# Tuning a nanobody against a bacterial ribonuclease P protein

The target is the protein component of bacterial ribonuclease P: MILRTHRFHGHNSLNFVYAKGSSFRASNMSLRVVLNQRRQAYRCAVVVSKKTSKSAVVRNRIRRRIFEQIRLNGEKIQKPWDIVVTVHSDQVAQVTSDELNTTLKKLLLQAGVLE

The starting binder is a 125-residue nanobody: QVQLQESGGGLVQPGGSLRLSCAASGLDIDDAVVGWFRQAPGKEREFVAMINGLIDSIDYADSVKGRFTISRDNGKNTVYLQMDSLKPEDTAVYYCAAREGIFGDFRPDGGFLSWGQGTQVTVSS

Predicted complex (target, then binder):
């Protein structure tokens, strides 16, 4: 389970990420990142709308799976990145853990987030 | 058109409980930010709790943590505020507020926020 300190809370603004961040795209998800020098550690949000899946169970499964992959790479995220993952396909709920890891790690490497 | 309807307010004794409801129409709470604010007489409106449906994130004001719980029922498109261990200082008009989208800042003056009419909560012996 990813730590609460590594998640966006309701008070936190995603505006900074969308105004200043850089985007990286795969077929089923995209990544938007920006370095937040006012913080000490990275934080992540996972956006899954009803356009992706009408099932709340499926949307929550997708969020849990992506947060777990972020957590597993967390030791390599050594700067205070603000990270937003937007999911475009409900197939993310069904792909293998290896496939999910491959896609997400590729995006994180392309974004320069992993060290 | 977005409409928010609060209900569940009332008069309770200190230590009591109430459950507020915010029924939404014209907006899907799974794709929205929905929150509760309150305003006591002579005071400014203050944040109580919020839920961001897009990222499944919840937060509370420090003054209510451990006593209040925000939740939702997606089938009814309704957000709830369970208020336990109520104190006289919780006496206020409670407002539901909402907006669509991904932005995490939930401010009373945020421009695109929709507001309910408010429901009175009175904690008194």

The site combines the target's strand residues A45 and V47, the loops at G10–H11 and V48–K50, and helical residues including L14, Y18, R59 and R63. The nanobody's CDR1 faces K50, CDR2 runs along the strand, and CDR3 reaches L14 and Y18. Numbering is sequential along each chain, not by an antibody scheme.

Every structure and outcome here is computed, and none comes from an experiment. Each trial mutates the running best, initially the starting nanobody.

## 1. Position 31

True or false: D to N at position 31 changes predicted binding very little. False; it deteriorates sharply.

In CDR1, D31 rests against the target's S49 and K50 and hydrogen-bonds to the K50 backbone. Asparagine is nearly the same shape, yet the variant has no reliable pose. The negative charge may matter beside this lysine, or the bond may need aspartate's stronger acceptor. D31 stays.

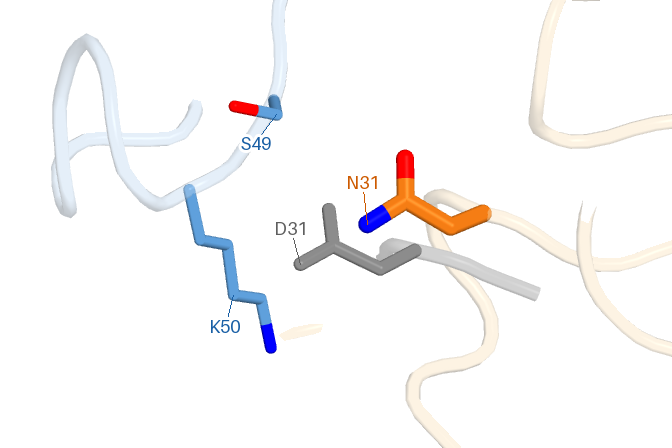
D to N at position 31 near the target's S49 and K50, with the old side chain gray, the new one orange and target residues blue. Throughout, dashed lines are the polar contacts of just the one model drawn; the text goes by what most predictions agree on, which may be fewer bonds.

## 2. Positions 53, 54 and 57

With G to A at position 53, L to I at position 54 and S to T at position 57, is the nanobody predicted to bind less well? Yes, far less well.

These CDR2 residues rely heavily on backbone interactions. The backbones of G53 and L54 bond to the target's R63, L54 pairs backbone to backbone with V48, and S57 bonds to the backbone of G10. The variant cannot be placed with confidence. Isoleucine and threonine branch close to the main chain and could disturb this arrangement, but no single mutation can be blamed.

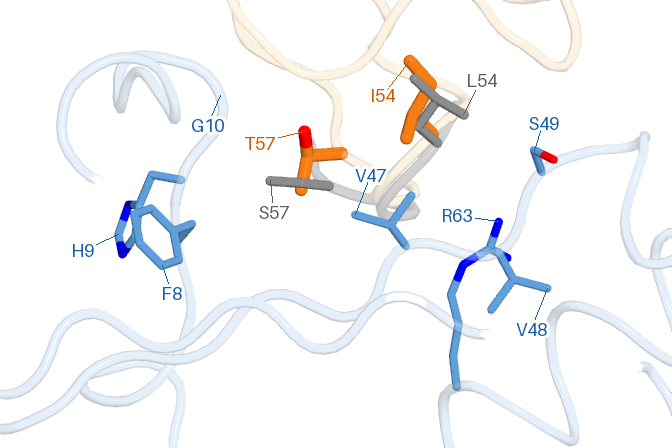
L to I at position 54 and S to T at position 57, with the target's G10, V47, V48, S49 and R63.

## 3. Position 102

What does I to P at position 102 do to predicted affinity? Nothing discernible.

I102, in CDR3, lies on a hydrophobic patch formed by the target's L14, Y18 and V47. Proline only grazes those residues. Perhaps a stiffer loop offsets the lost packing, or that packing contributes little. The starting design remains the running best.

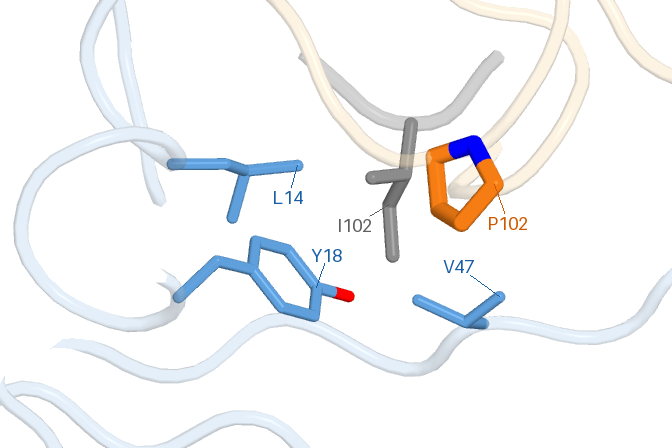
I to P at position 102, beside the target's L14, Y18 and V47.

## 4. Position 102

Is predicted binding better after I to W at position 102, or not? Not. It's much worse.

Tryptophan might seem a natural partner for the target's L14, Y18 and V47, but no convincing pose emerges. Since isoleucine and proline are both tolerated, the likely problem is room for the large indole ring.

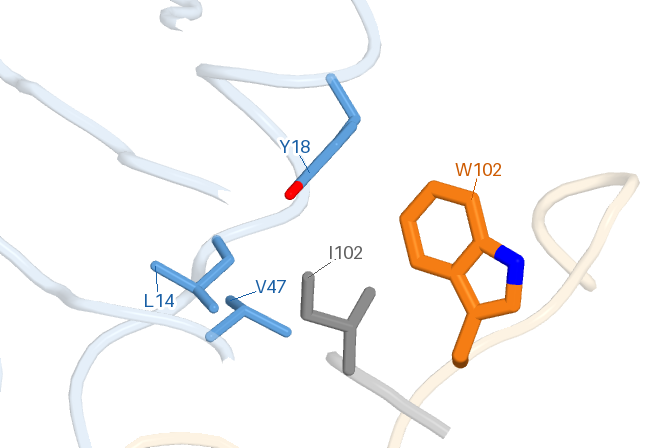
I to W at position 102, laid onto the earlier design's pose beside the target's L14, Y18 and V47.

## 5. Position 54

True or false: L to E at position 54 leaves predicted binding almost unchanged. False; it falls steeply.

L54 packs against the target's V47 and S49 while its backbone bonds to V48 and R63. With glutamate, the pose becomes uncertain. The nearby arginine might look inviting to an acid, but the side chain would probably sit against valine, where shedding water is costly for a charge.

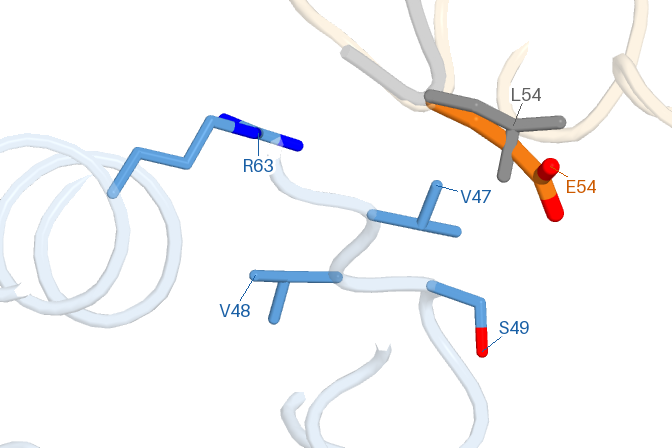
L to E at position 54, with the target's V47, V48, S49 and R63.

## 6. Positions 54, 56 and 102

Do L to F at position 54, D to I at position 56 and I to P at position 102 together weaken predicted binding? No, they strengthen it.

F54 keeps leucine's packing and backbone bonds, and I56 leans on the target's R63 as aspartate did. P102 packs only on V47, while the binder's F103 now reaches the target's L14 and the G104 backbone bonds to N15.

Proline alone was neutral, which points to the CDR2 mutations or to the combination. More nonpolar surface beside the target's valine and the arginine's hydrocarbon stem may help. All three mutations enter the running best.

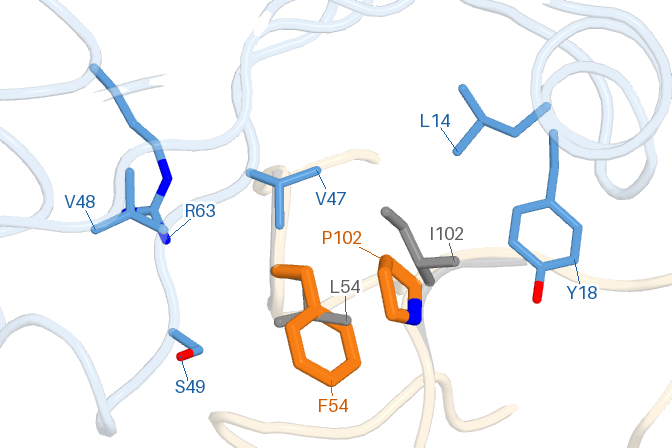
L to F at position 54 and I to P at position 102, with the target's L14, Y18, V47, V48, S49 and R63.

## 7. Positions 28, 54 and 104

How does predicted affinity respond to D to K at position 28, F to W at position 54 and G to N at position 104? It drops dramatically.

No dependable pose remains, and each mutation is suspect. K28 puts a positive charge where aspartate formed a salt bridge with the target's K50. W54 adds bulk beside V47 and S49, and N104 replaces a flexible glycine whose backbone bonds to N15. Their effects cannot be separated.

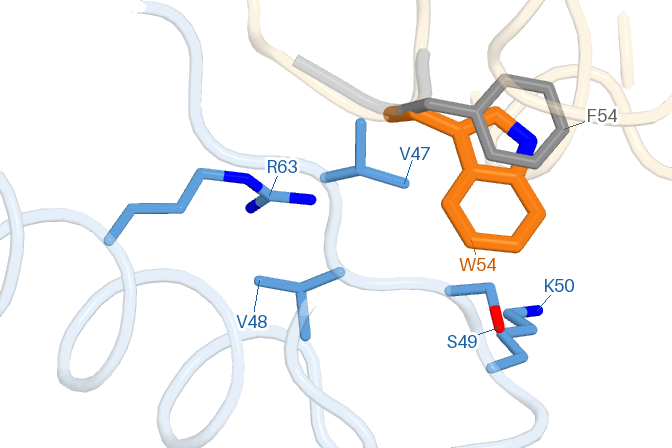
F to W at position 54, laid onto the earlier design's pose near the target's V47 to K50 and R63.

## 8. Position 55

Does I to L at position 55 improve predicted binding, or not? It doesn't. Binding is predicted to be far worse.

I55 sits on the target's strand, against A45 and V47. Leucine is the same size and similarly hydrophobic, yet the variant finds no trustworthy pose. Shape seems to matter here: isoleucine's branch next to the backbone may both fit this surface and favor an extended chain.

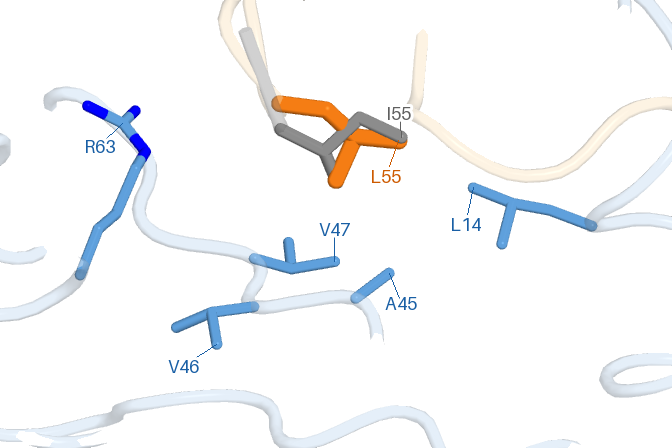
I to L at position 55, with the target's L14, A45, V46, V47 and R63.

## 9. Position 30

True or false: D to Y at position 30 makes little difference to predicted binding. False; it weakens.

D30 forms salt bridges with the target's K50 and R59. Tyrosine still packs against K50 but can make neither bridge. An aromatic ring is apparently a poor substitute for an acid in this basic corner, and D30 stays.

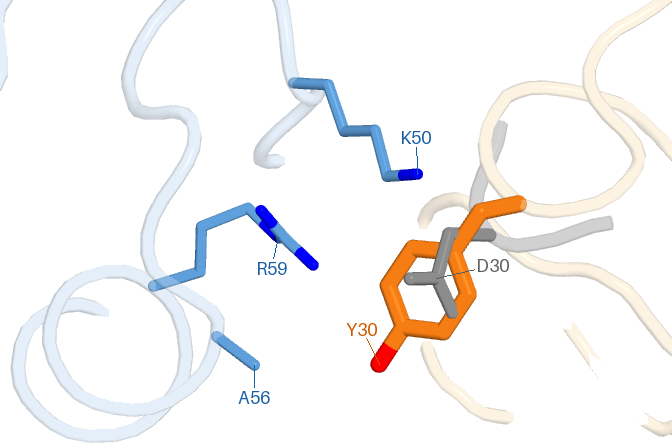
D to Y at position 30, near the target's K50, A56 and R59.

## 10. Position 53

Is the variant with G to A at position 53 expected to bind less well than the running best? No, it is expected to bind better.

In the running best, G53 has only slight contact with the target's R63. A53 restores the backbone hydrogen bond seen at the start, and over in CDR3, F106 gains packing on the target's F16. Alanine may steady CDR2 by narrowing its backbone options.

The same mutation was part of trial 2, a reminder that a losing combination can contain a useful change. A53 is carried forward.

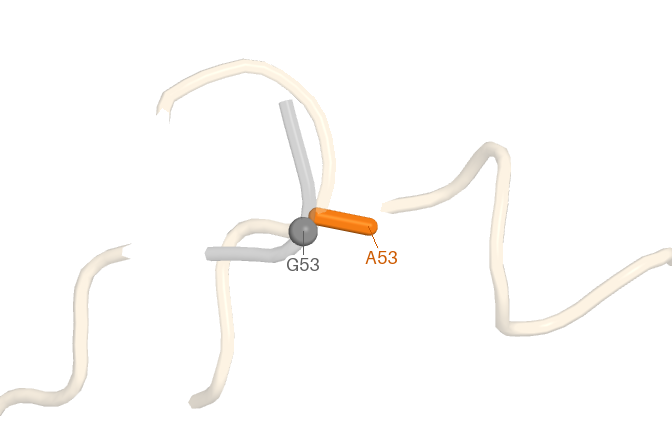
G to A at position 53, with no target residue close enough to be drawn.

## 11. Position 104

What is the effect of G to Q at position 104 on computed affinity? It decreases.

The G104 backbone bond to the target's N15 disappears, and glutamine merely brushes Y18. The neighbors suffer too: the binder's F103 loses its packing on L14, and D105 and F106 lose their hold on N15. Glycine probably allows a close approach or a turn that this whole stretch needs, and it is retained.

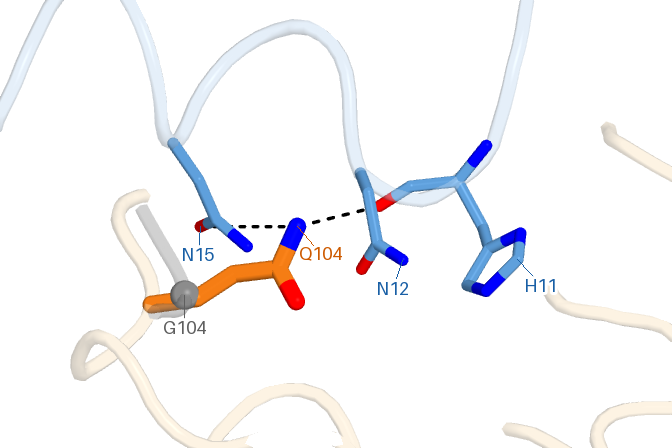
G to Q at position 104, with the target's H11, N12 and N15.

## 12. Position 105

Is modelled binding better after D to P at position 105, or not? Better, yes.

Proline keeps the backbone bond to the target's N15, presumably through its carbonyl, since it has no amide hydrogen. The binder's F106 now packs on the target's N12, the R107 backbone bonds to N12, and D59 reaches H9. The ring may hold CDR3 in a shape that suits this surface. P105 joins the running best.

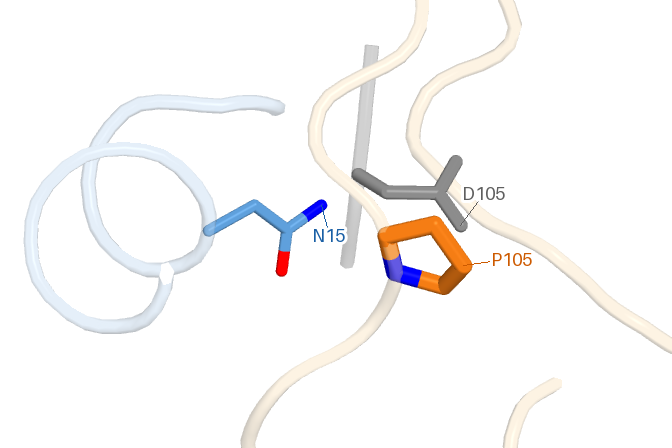
D to P at position 105, beside the target's N15.

## 13. Positions 54, 59 and 103

True or false: F to H at position 54, D to E at position 59 and F to V at position 103 barely alter predicted binding. False; it deteriorates greatly.

H54 keeps the backbone bonds but no longer packs on the target's S49. V103 still touches L14 and Y18 but falls short of V84, which phenylalanine reached. E59 reproduces aspartate's contacts with the target's H9 and G10. The lost packing makes the two phenylalanine replacements the likelier culprits, though neither is tested alone.

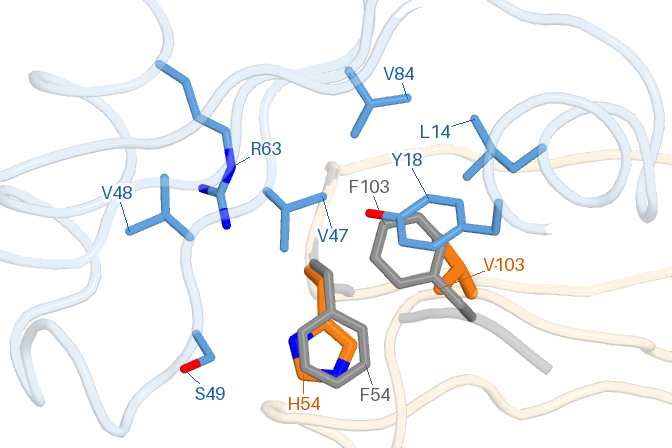
F to H at position 54 and F to V at position 103, with the target's L14, Y18, V47 to S49, R63 and V84.

## 14. Position 110

Does G to T at position 110 give a weaker predicted binder? Yes, it does.

The G110 backbone bonds to the target's N15, whereas threonine makes no lasting contact. Distant contacts change as well: the binder's D59 trades its packing on H9 and bond to G10 for contacts with H11, and D30 loses its salt bridge to K50. A branched side chain may reshape CDR3 enough to shift the whole nanobody. G110 stays.

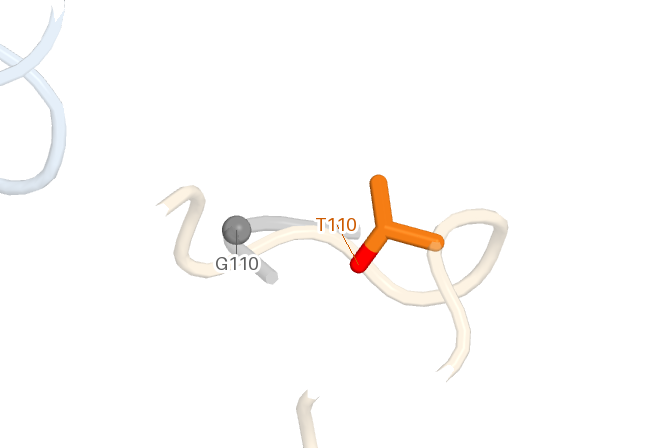
G to T at position 110, with the old binder laid onto the new pose and no target residue close enough to be drawn.

## 15. Positions 30, 102 and 108

What happens to predicted affinity with D to Q at position 30, P to T at position 102 and P to S at position 108? It decreases sharply.

The variant has no credible pose. Q30 lacks the charge for bridging the target's K50 and R59, which recalls trial 9. P102 packed on V47, and P108 only skimmed H11 and N12, but removing both prolines could loosen CDR3. Any of these might contribute.

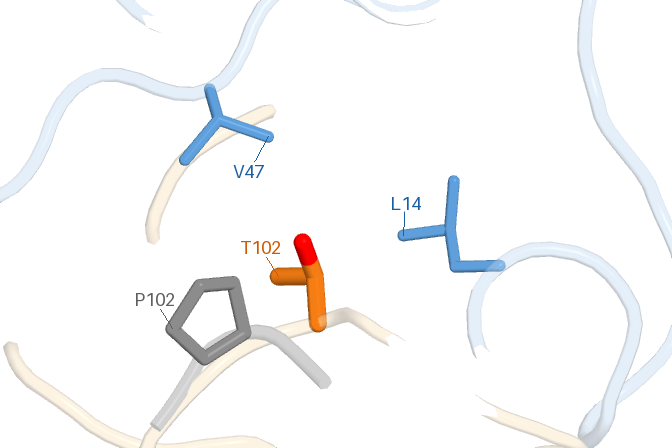
P to T at position 102, laid onto the earlier design's pose beside the target's L14 and V47.

## 16. Position 52

Is predicted binding better after N to Y at position 52, or not? Not. It's far worse.

N52, in CDR2, hardly touches the target's L14, and tyrosine does pack against it. But the binder's D31 loses its packing on S49, A53 its bond to R63, and D59 its contact with H9. The large ring may wedge the partners apart, or asparagine may be supporting the loop's shape. N52 stays.

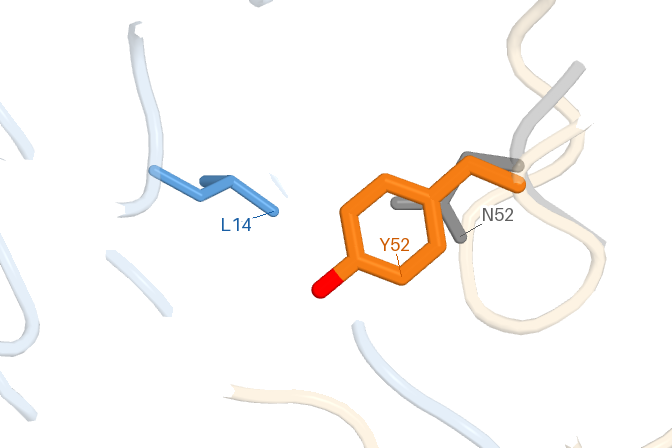
N to Y at position 52, beside the target's L14.

## What this target wants

The best design overall comes from trial 12: QVQLQESGGGLVQPGGSLRLSCAASGLDIDDAVVGWFRQAPGKEREFVAMINAFIISIDYADSVKGRFTISRDNGKNTVYLQMDSLKPEDTAVYYCAAREGPFGPFRPDGGFLSWGQGTQVTVSS

It carries G to A at position 53, L to F at position 54, D to I at position 56, I to P at position 102 and D to P at position 105. It is predicted to bind far better than the start, with a confidently modelled interface.

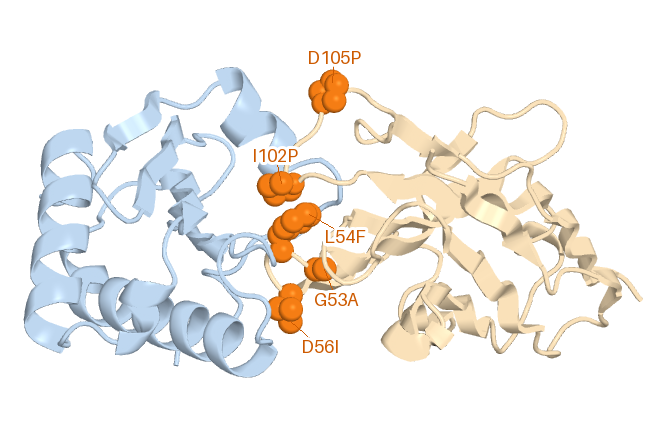
The final complex, with the target pale blue, the binder pale orange and side chains that differ from the start as orange spheres.

The predictions favor an acidic CDR1. The binder's D28 and D30 form salt bridges with the target's K50, D30 also reaches R59, and D31 bonds to the K50 backbone.

In CDR2, they favor well-fitted nonpolar side chains on a backbone that bonds to the target's V48 and R63. That means alanine at 53 and specifically isoleucine at 55, against L14, A45 and V47. F54 and I56 fit this picture, though their individual benefits are unproven.

In CDR3, they favor a compact residue at 102, glycines at 104 and 110, and proline at 105, with the last three presenting backbone to the target's N15. The binder's F103 covers L14, Y18 and V84, while F106 covers N12, N15 and F16.

The changes to avoid, by these predictions, are neutralizing D30 or D31, putting an acid at 54 or leucine at 55, replacing the glycines at 104 and 110 with larger residues, and forcing a big aromatic ring into 52 or 102.